# Fitting a minibinder to a bacterial DUF4276 family protein

The site on this bacterial DUF4276 family protein poses two chemical problems at once. An exposed strand offers backbone groups that need hydrogen-bond partners, while the neighboring helices present aromatic and aliphatic side chains bordered by charges. A 64-residue minibinder has to match both surfaces with one small fold.

Target sequence: MIESQLGHSISKRFIPYVQMHEFEALLFSDPIIFAKSIDKPAIASELLTIRNSFASPEEINDGPMTAPSKRILTLIAEYQKPTMGVIGALEINLPVLRHECQLFNKWLCCLEHLSS

Starting binder: QLTIDEAIDELFRILAAADADEKVLSAAAVVDEDSGEITIEIRRRNRDGKREGRSRLTARATVQ

Structure prediction before any mutation:
């Protein structure tokens, strides 16, 4: 267990980030840019409809059949995370992802404060 | 040795590169108060639950 490995290091400070379910949730931070980045602008409105059904991208993660990756695969049968997901995430850009995904942003802010 | 900004960029790339069949179980940063070394560990598991993966980054708070 990760907790037990870290727990015996009593002189260390622990900063956890939990509940990162699927990376593809982050792709809903900007559905228009995502669709454009993979040369599929025609599906942007369907992705946006999904995004607007939730308060934030981090809340989209439901059950196994409605996970963010499954929603994308339903619209894009040839979707491949190592290429399309990575390209989409890079085009959306870290600042946009941090703005839309507050839990992720707060954890990264904690890390950044360590460097100052 | 990475700066914090470089570590955040690499963390983003690790999260993006995770297999479509994997889920991130947790991520954590551990700060060694004596050395200032920062270790970021990411735990992943297949959706089947049969394989577990770990990625680790080290960084240092060296900004003057």
């Amino acid at each position: 267990m990760i907790e037990s490995q870290l727990g015996h290091s009593i002189s260390k400070r622990f900063i956890p980030y939990v509940q990162m379910h699927e990376f593809e949730a982050l792709l809903f931070s900007d559905p228009i840019i995502f669709a454009k980045s993979i040369d599929k602008p025609a599906i942007a409105s369907e992705l946006l409809t999904i995004r607007n059904s939730f308060a934030s991208p981090e809340e989209i993660n439901d059950g196994p059949m409605t996970a963010p990756s499954k929603r994308i695969l339903t619209l894009i049968a040839e979707y491949q995370k190592p290429t399309m997901g990575v390209i989409g995430a890079l085009e959306i850009n870290l600042p946009v992802l941090r703005h839309e995904c507050q839990l992720f942003n707060k954890w990264l802010c904690c890390l950044e404060h360590l460097s100052s | 040795q990475l700066t914090i900004d470089e570590a955040i960029d690499e963390l983003f790339r690790i999260l993006a590169a995770a297999d479509a069949d994997e889920k991130v179980l947790s991520a954590a940063a551990v700060v060694d108060e004596d050395s200032g070394e920062i270790t970021i560990e990411i735990r992943r598991r297949n959706r089947d639950g049969k394989r577990e993966g770990r990625s680790r980054l080290t960084a240092r708070a060296t900004v003057q």

In the starting model, the binder's first strand pairs with target R13, I15 and Y17, and its helix lies against the target's helices. All structures and outcomes here are computational predictions, and none comes from an assay. Substitutions always refer to the binder, and each mutant is made from, and compared with, the best design so far.

## 1. I4Y and A27Y

The I4Y and A27Y pair is computed to be unfavorable. Originally, binder I4 rests against target E112, while binder A27 pairs with the backbone of target Y17 and touches W107. The mutant cannot be placed reliably, so neither tyrosine can be singled out.

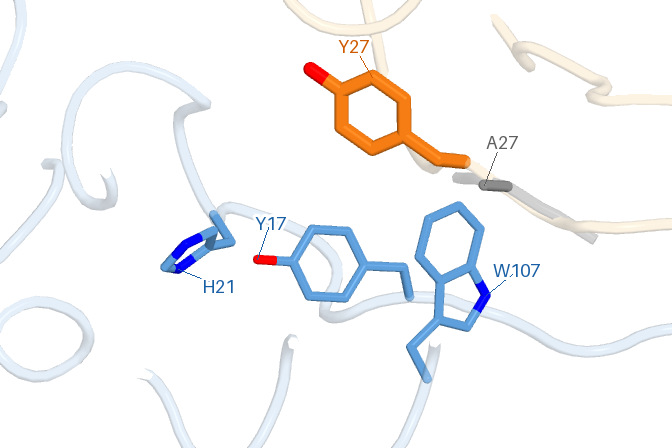
Binder A27Y, with the old side chain in gray, the new one in orange, and target Y17, H21 and W107 in blue. Dashes in these pictures mark polar contacts in a single prediction; the discussion ignores those that don't recur across predictions.

## 2. A16V and A27R

Together, A16V and A27R are computed to be about neutral, and the starting design stays. On the helix, valine keeps alanine's contact with target V86 and trades F23 for A89 and L90. On the strand, arginine preserves the backbone bond to target Y17 and lies against Y17 and W107. Position 27 can evidently house a long, flexible side chain, though the pair brings no net gain.

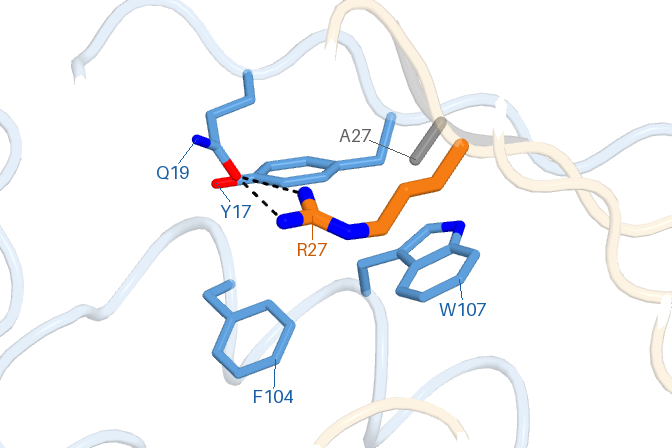
Binder A27R beside target Y17, Q19, F104 and W107.

## 3. I8M and L15S

The mutant carrying I8M and L15S is computed to be unfavorable. In the parent helix, I8 meets target L108 and E112, and binder L15 covers target M20 and F23. Serine would leave that greasy patch poorly covered, a plausible cost, although there is no trustworthy mutant structure to check.

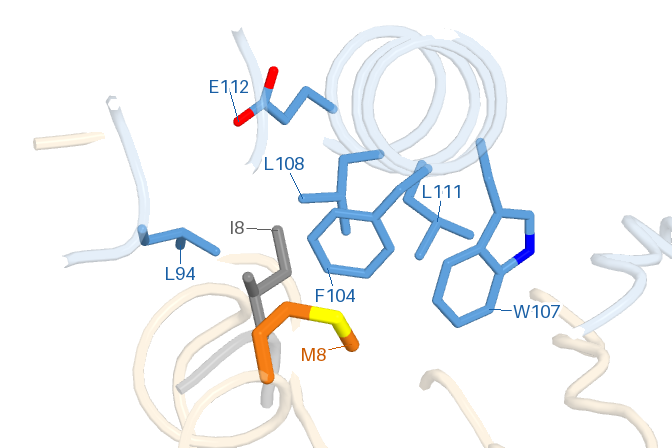
Binder I8M among target L94, F104, W107, L108, L111 and E112.

## 4. A16E and V63I

Combining A16E with V63I is computed to be unfavorable. Binder A16 sits against target F23 and V86, whereas binder V63 only grazes target S115. The new arrangement is uncertain, but a carboxylate in nonpolar surroundings seems the likelier problem, because stripping water from a charge is costly.

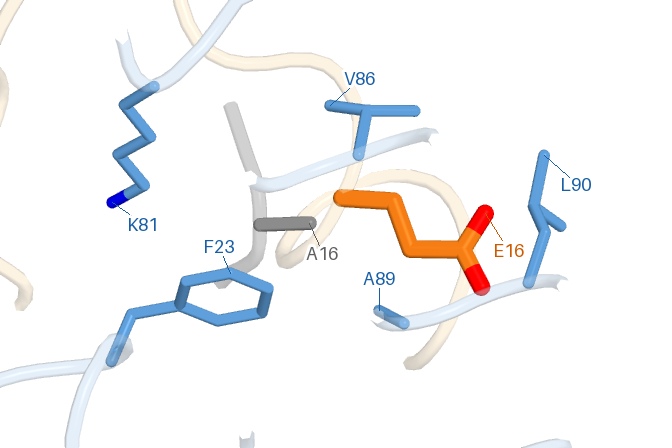
Binder A16E near target F23, K81, V86, A89 and L90.

## 5. E33P, E41A, R43M and V63A

As a set, E33P, E41A, R43M and V63A are computed to be unfavorable. Proline cannot reproduce the salt bridge from binder E33 to target R13, and the other three positions have little or no target contact to lose. With no dependable model of the complex, an interface effect cannot be separated from an effect on the binder's fold.

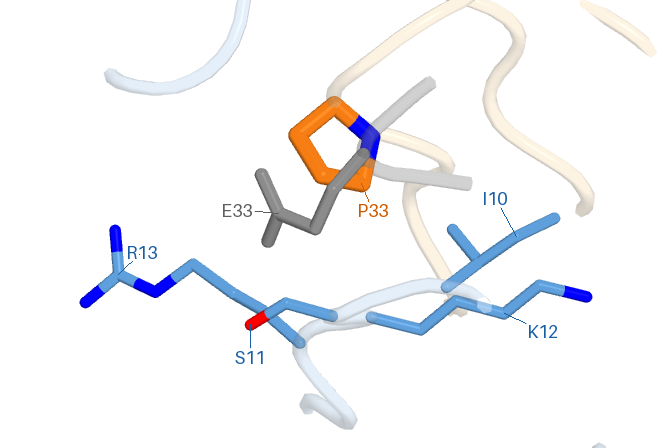
Binder E33P alongside target I10, S11, K12 and R13.

## 6. I4V, L15V, A18V and E33L

Here I4V, L15V, A18V and E33L arrive together, and the result is computed to be unfavorable. The first two shorten helix side chains that reach target E112, M20 and F23. Binder A18 only brushes target K81, and leucine at 33 removes the charge paired with target R13. Several losses may add up, but the mutant's contacts are unresolved.

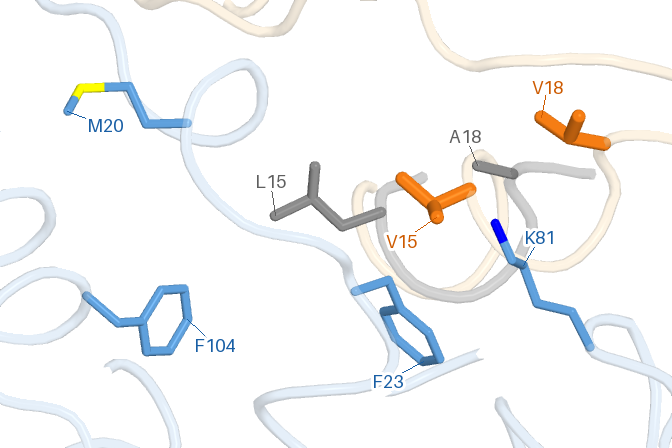
Binder L15V and A18V with target M20, F23, K81 and F104.

## 7. I4H and V30E

Introducing I4H and V30E is computed to be unfavorable. Both replace aliphatic side chains with polar ones, at binder I4 against target E112 and binder V30 against target F14. Glutamate is probably a poorer partner for a phenyl ring, and it favors strands less than valine does, but no clear bound geometry emerges to confirm this.

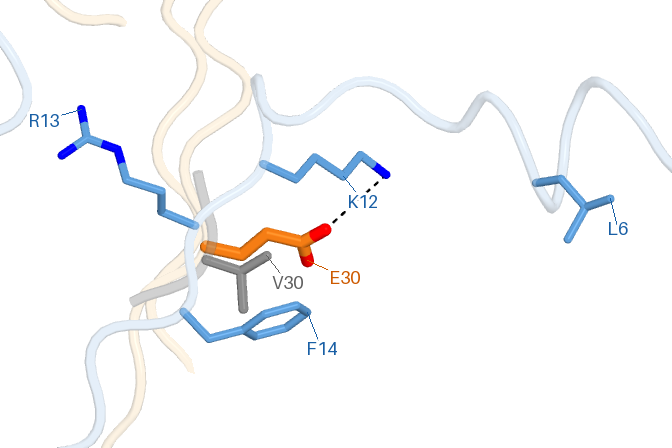
Binder V30E near target L6, K12, R13 and F14.

## 8. L15Q and A28T

L15Q with A28T is computed to be unfavorable. Glutamine puts an amide where leucine meets target M20 and F23, and threonine adds a branch where alanine meets target F14. The mutant's placement is unreliable, yet the result echoes mutant 3 in suggesting that binder position 15 prefers a hydrocarbon.

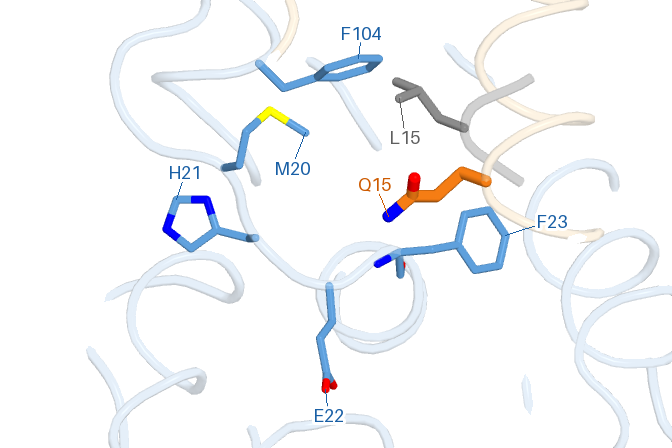
Binder L15Q beside target M20, H21, E22, F23 and F104.

## 9. L15V and A27S

With L15V and A27S, the change is computed to be unfavorable. Valine remains nonpolar but has less reach toward target M20 and F23 and suits a helix less well. Serine could still pair with the backbone of target Y17, but brings a hydroxyl next to W107. Either could matter, and the prediction settles on no convincing complex.

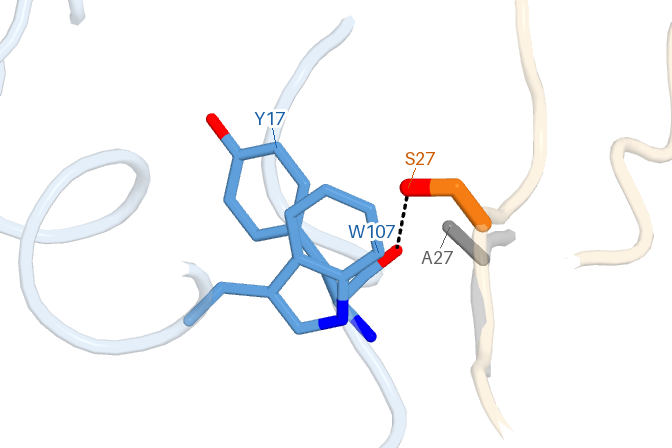
Binder A27S next to target Y17 and W107.

## 10. V24L, A28L, E33K and R54Q

The combination of V24L, A28L, E33K and R54Q is computed to make little difference and is not kept. Binder position 24 loses target M20, while binder L28 adds target P16 to the existing F14 contact. Lysine at 33 gives up the salt bridge to target R13 but hydrogen-bonds to the backbone of I10 and S11. Position 54 stays off the interface, and the gains and losses may simply cancel.

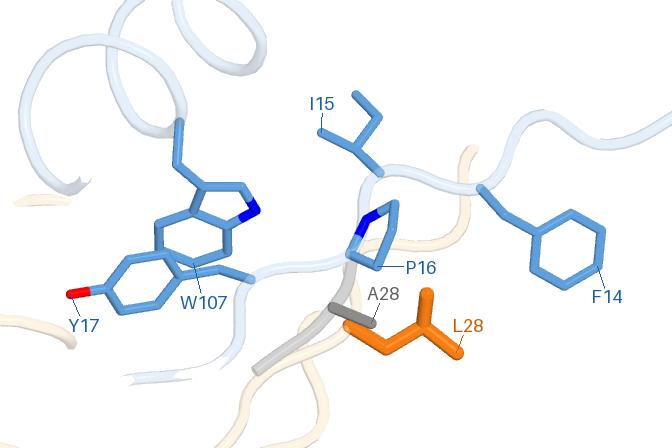
Binder A28L with target F14, I15, P16, Y17 and W107.

## 11. A18P and A20S

The A18P and A20S pair is computed to be strongly favorable and becomes the best design so far. In the loop after the binder's helix, A18 only skims target K81, whereas proline settles against target P82. Position 20 has no lasting contact before or after, and binder A61 loses target S115. Proline may both add nonpolar contact and stiffen the loop in a useful shape, although its effect is not isolated from serine's.

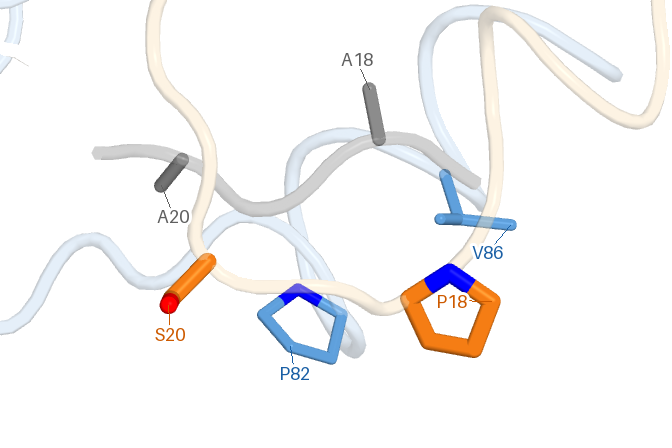
Binder A18P and A20S near target P82 and V86, with the old binder laid onto the new pose.

## 12. P18D and E33N

Making P18D and E33N is computed to be strongly unfavorable. Aspartate loses proline's contact with target P82 and scarcely reaches K81. Asparagine still hydrogen-bonds to the backbone of target S11 and touches R13, but cannot form the salt bridge. A looser loop and a lost charge pair could both contribute.

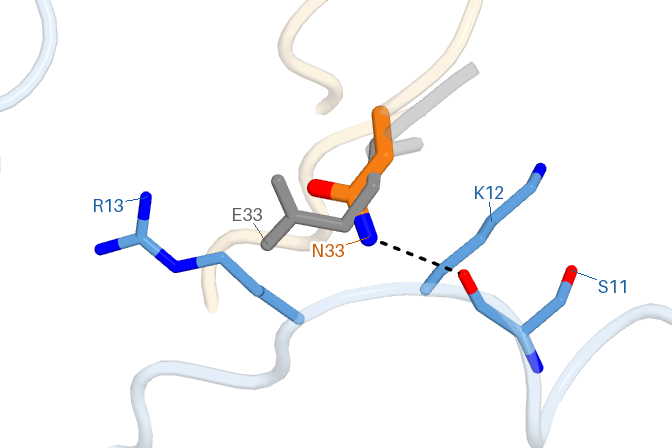
Binder E33N alongside target S11, K12 and R13.

## 13. A17F and A29Q

A17F plus A29Q is computed to be unfavorable by a wide margin. Phenylalanine turns glancing contacts into packing against target V86 and L90, while binder F12 loses target L90. Glutamine keeps the strand bond to target I15, presses against I15, W107 and L111, and hydrogen-bonds to the backbone of the latter two. The added contacts do not explain the decline, though crowding between strand and helix might.

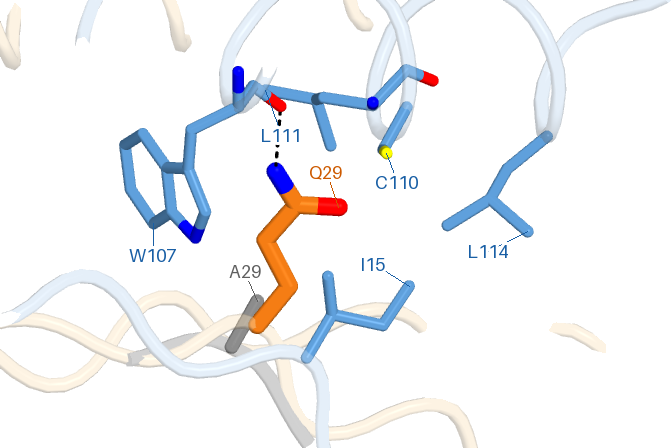
Binder A29Q among target I15, W107, C110, L111 and L114.

## 14. L11F and S20E

The mutant with L11F and S20E is computed to be favorable, and both are carried forward. Binder L11 touches target W107, while phenylalanine spans W107 and F104, probably filling that aromatic pocket better. Unlike serine, binder E20 lies against target P82 and makes a backbone hydrogen bond with K81. Binder E22 also gains a backbone bond with target K81, and binder I8 and L15 reach target L111 and L26, respectively, so helix and loop may share the credit.

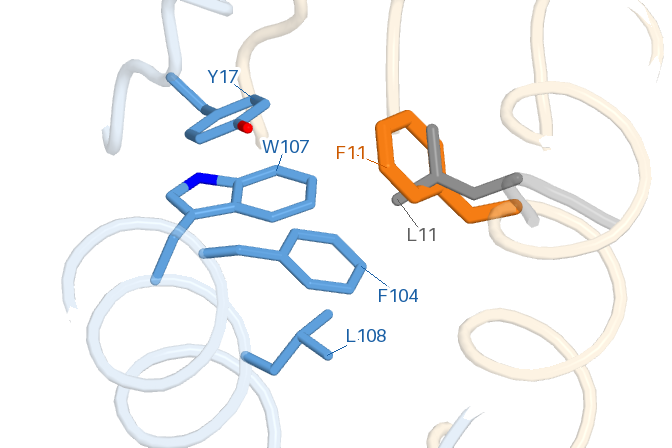
Binder L11F with target Y17, F104, W107 and L108.

## 15. R13F, E33D, I38V and R60S

Taken together, R13F, E33D, I38V and R60S are computed to be favorable, giving a new best design so far. Binder R13 has no stable partner, but phenylalanine there reaches target L90, plausibly extending the helix's nonpolar face. Aspartate at 33 keeps the backbone bond to target S11 and forms a salt bridge with target R13, which the parent's glutamate no longer makes. Valine at 38 retains target L114, and position 60 remains out of contact. No single substitution can be credited.

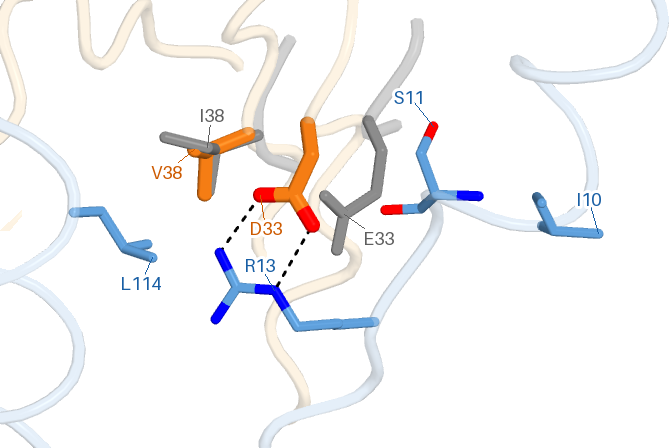
Binder E33D and I38V near target I10, S11, R13 and L114.

## 16. F12Y, E20Q, A29L and R47Q

The set F12Y, E20Q, A29L and R47Q is computed to be strongly unfavorable. Tyrosine keeps target L94 and L97 and hydrogen-bonds to the A89 backbone, but loses L90 and N93. Glutamine at 20 lets go of target K81 and P82, and position 47 stays uninvolved. Leucine at 29 keeps its strand bond while pushing against target I15, W107, C110 and L111. Both the released loop and added bulk at 29, as in mutant 13, are reasonable suspects.

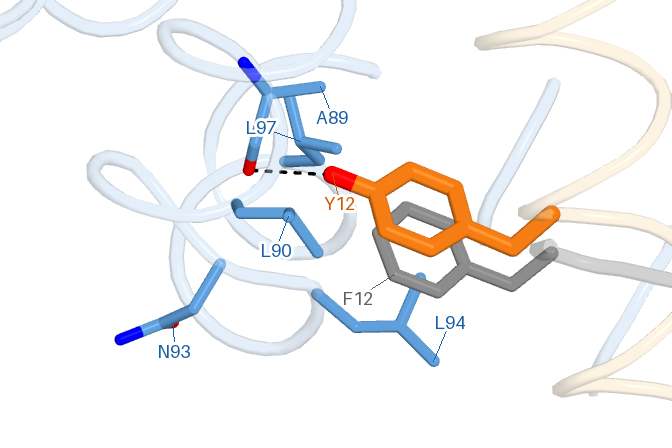
Binder F12Y beside target A89, L90, N93, L94 and L97.

## 17. F12Y and L25R

Pairing F12Y with L25R is computed to be unfavorable. Tyrosine hydrogen-bonds to the backbone of target A89 and N93 but again loses L90, and those bonds may not repay burying a hydroxyl. Arginine at 25 moves to target F23, giving up leucine's contacts with Y17 and Q19, including the backbone bond to Q19. Frayed strand pairing could equally explain the result.

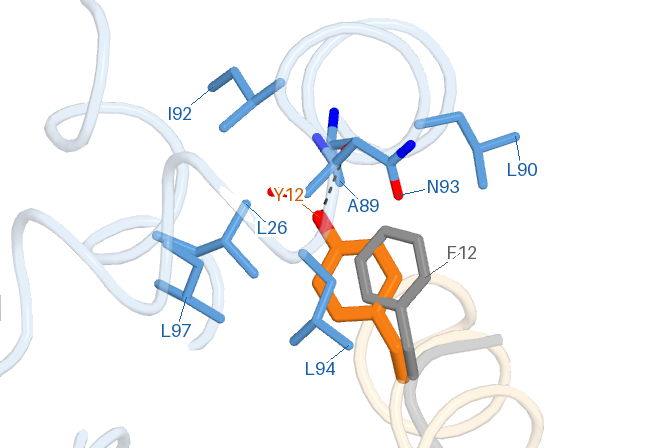
Binder F12Y among target L26, A89, L90, I92, N93, L94 and L97.

## What this target wants from a binder

The best design overall is mutant 15, computed to be far more favorable than the start. It carries L11F, R13F, A18P, A20E (by way of serine), E33D, I38V and R60S.

Final binder: QLTIDEAIDEFFFILAAPDEDEKVLSAAAVVDDDSGEVTIEIRRRNRDGKREGRSRLTASATVQ

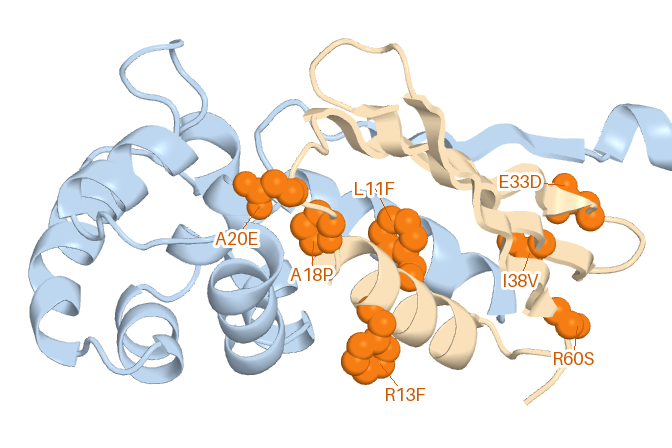
The final complex, with the target in pale blue, the binder in pale orange, and side chains that differ from the start as orange spheres.

The predictions favor a broad nonpolar helix face: binder F11 against target Y17, F104 and W107, binder F12 and F13 around target L90, and binder L15 against target L26 and F104. In the following loop, they favor binder P18 and E20 beside target K81 and P82. Along the strand, they favor backbone pairing through binder L25, A27, A29 and V31, ending with an acidic residue at 33 near target R13.

Because the substitutions come in groups, the cautions are inferences. The predictions lean against shorter or polar side chains at binder position 15, negative charge at 16, 18 or 30, bulk at 29, tyrosine at 12 and arginine at 25. Extra contacts alone do not guarantee better predicted binding.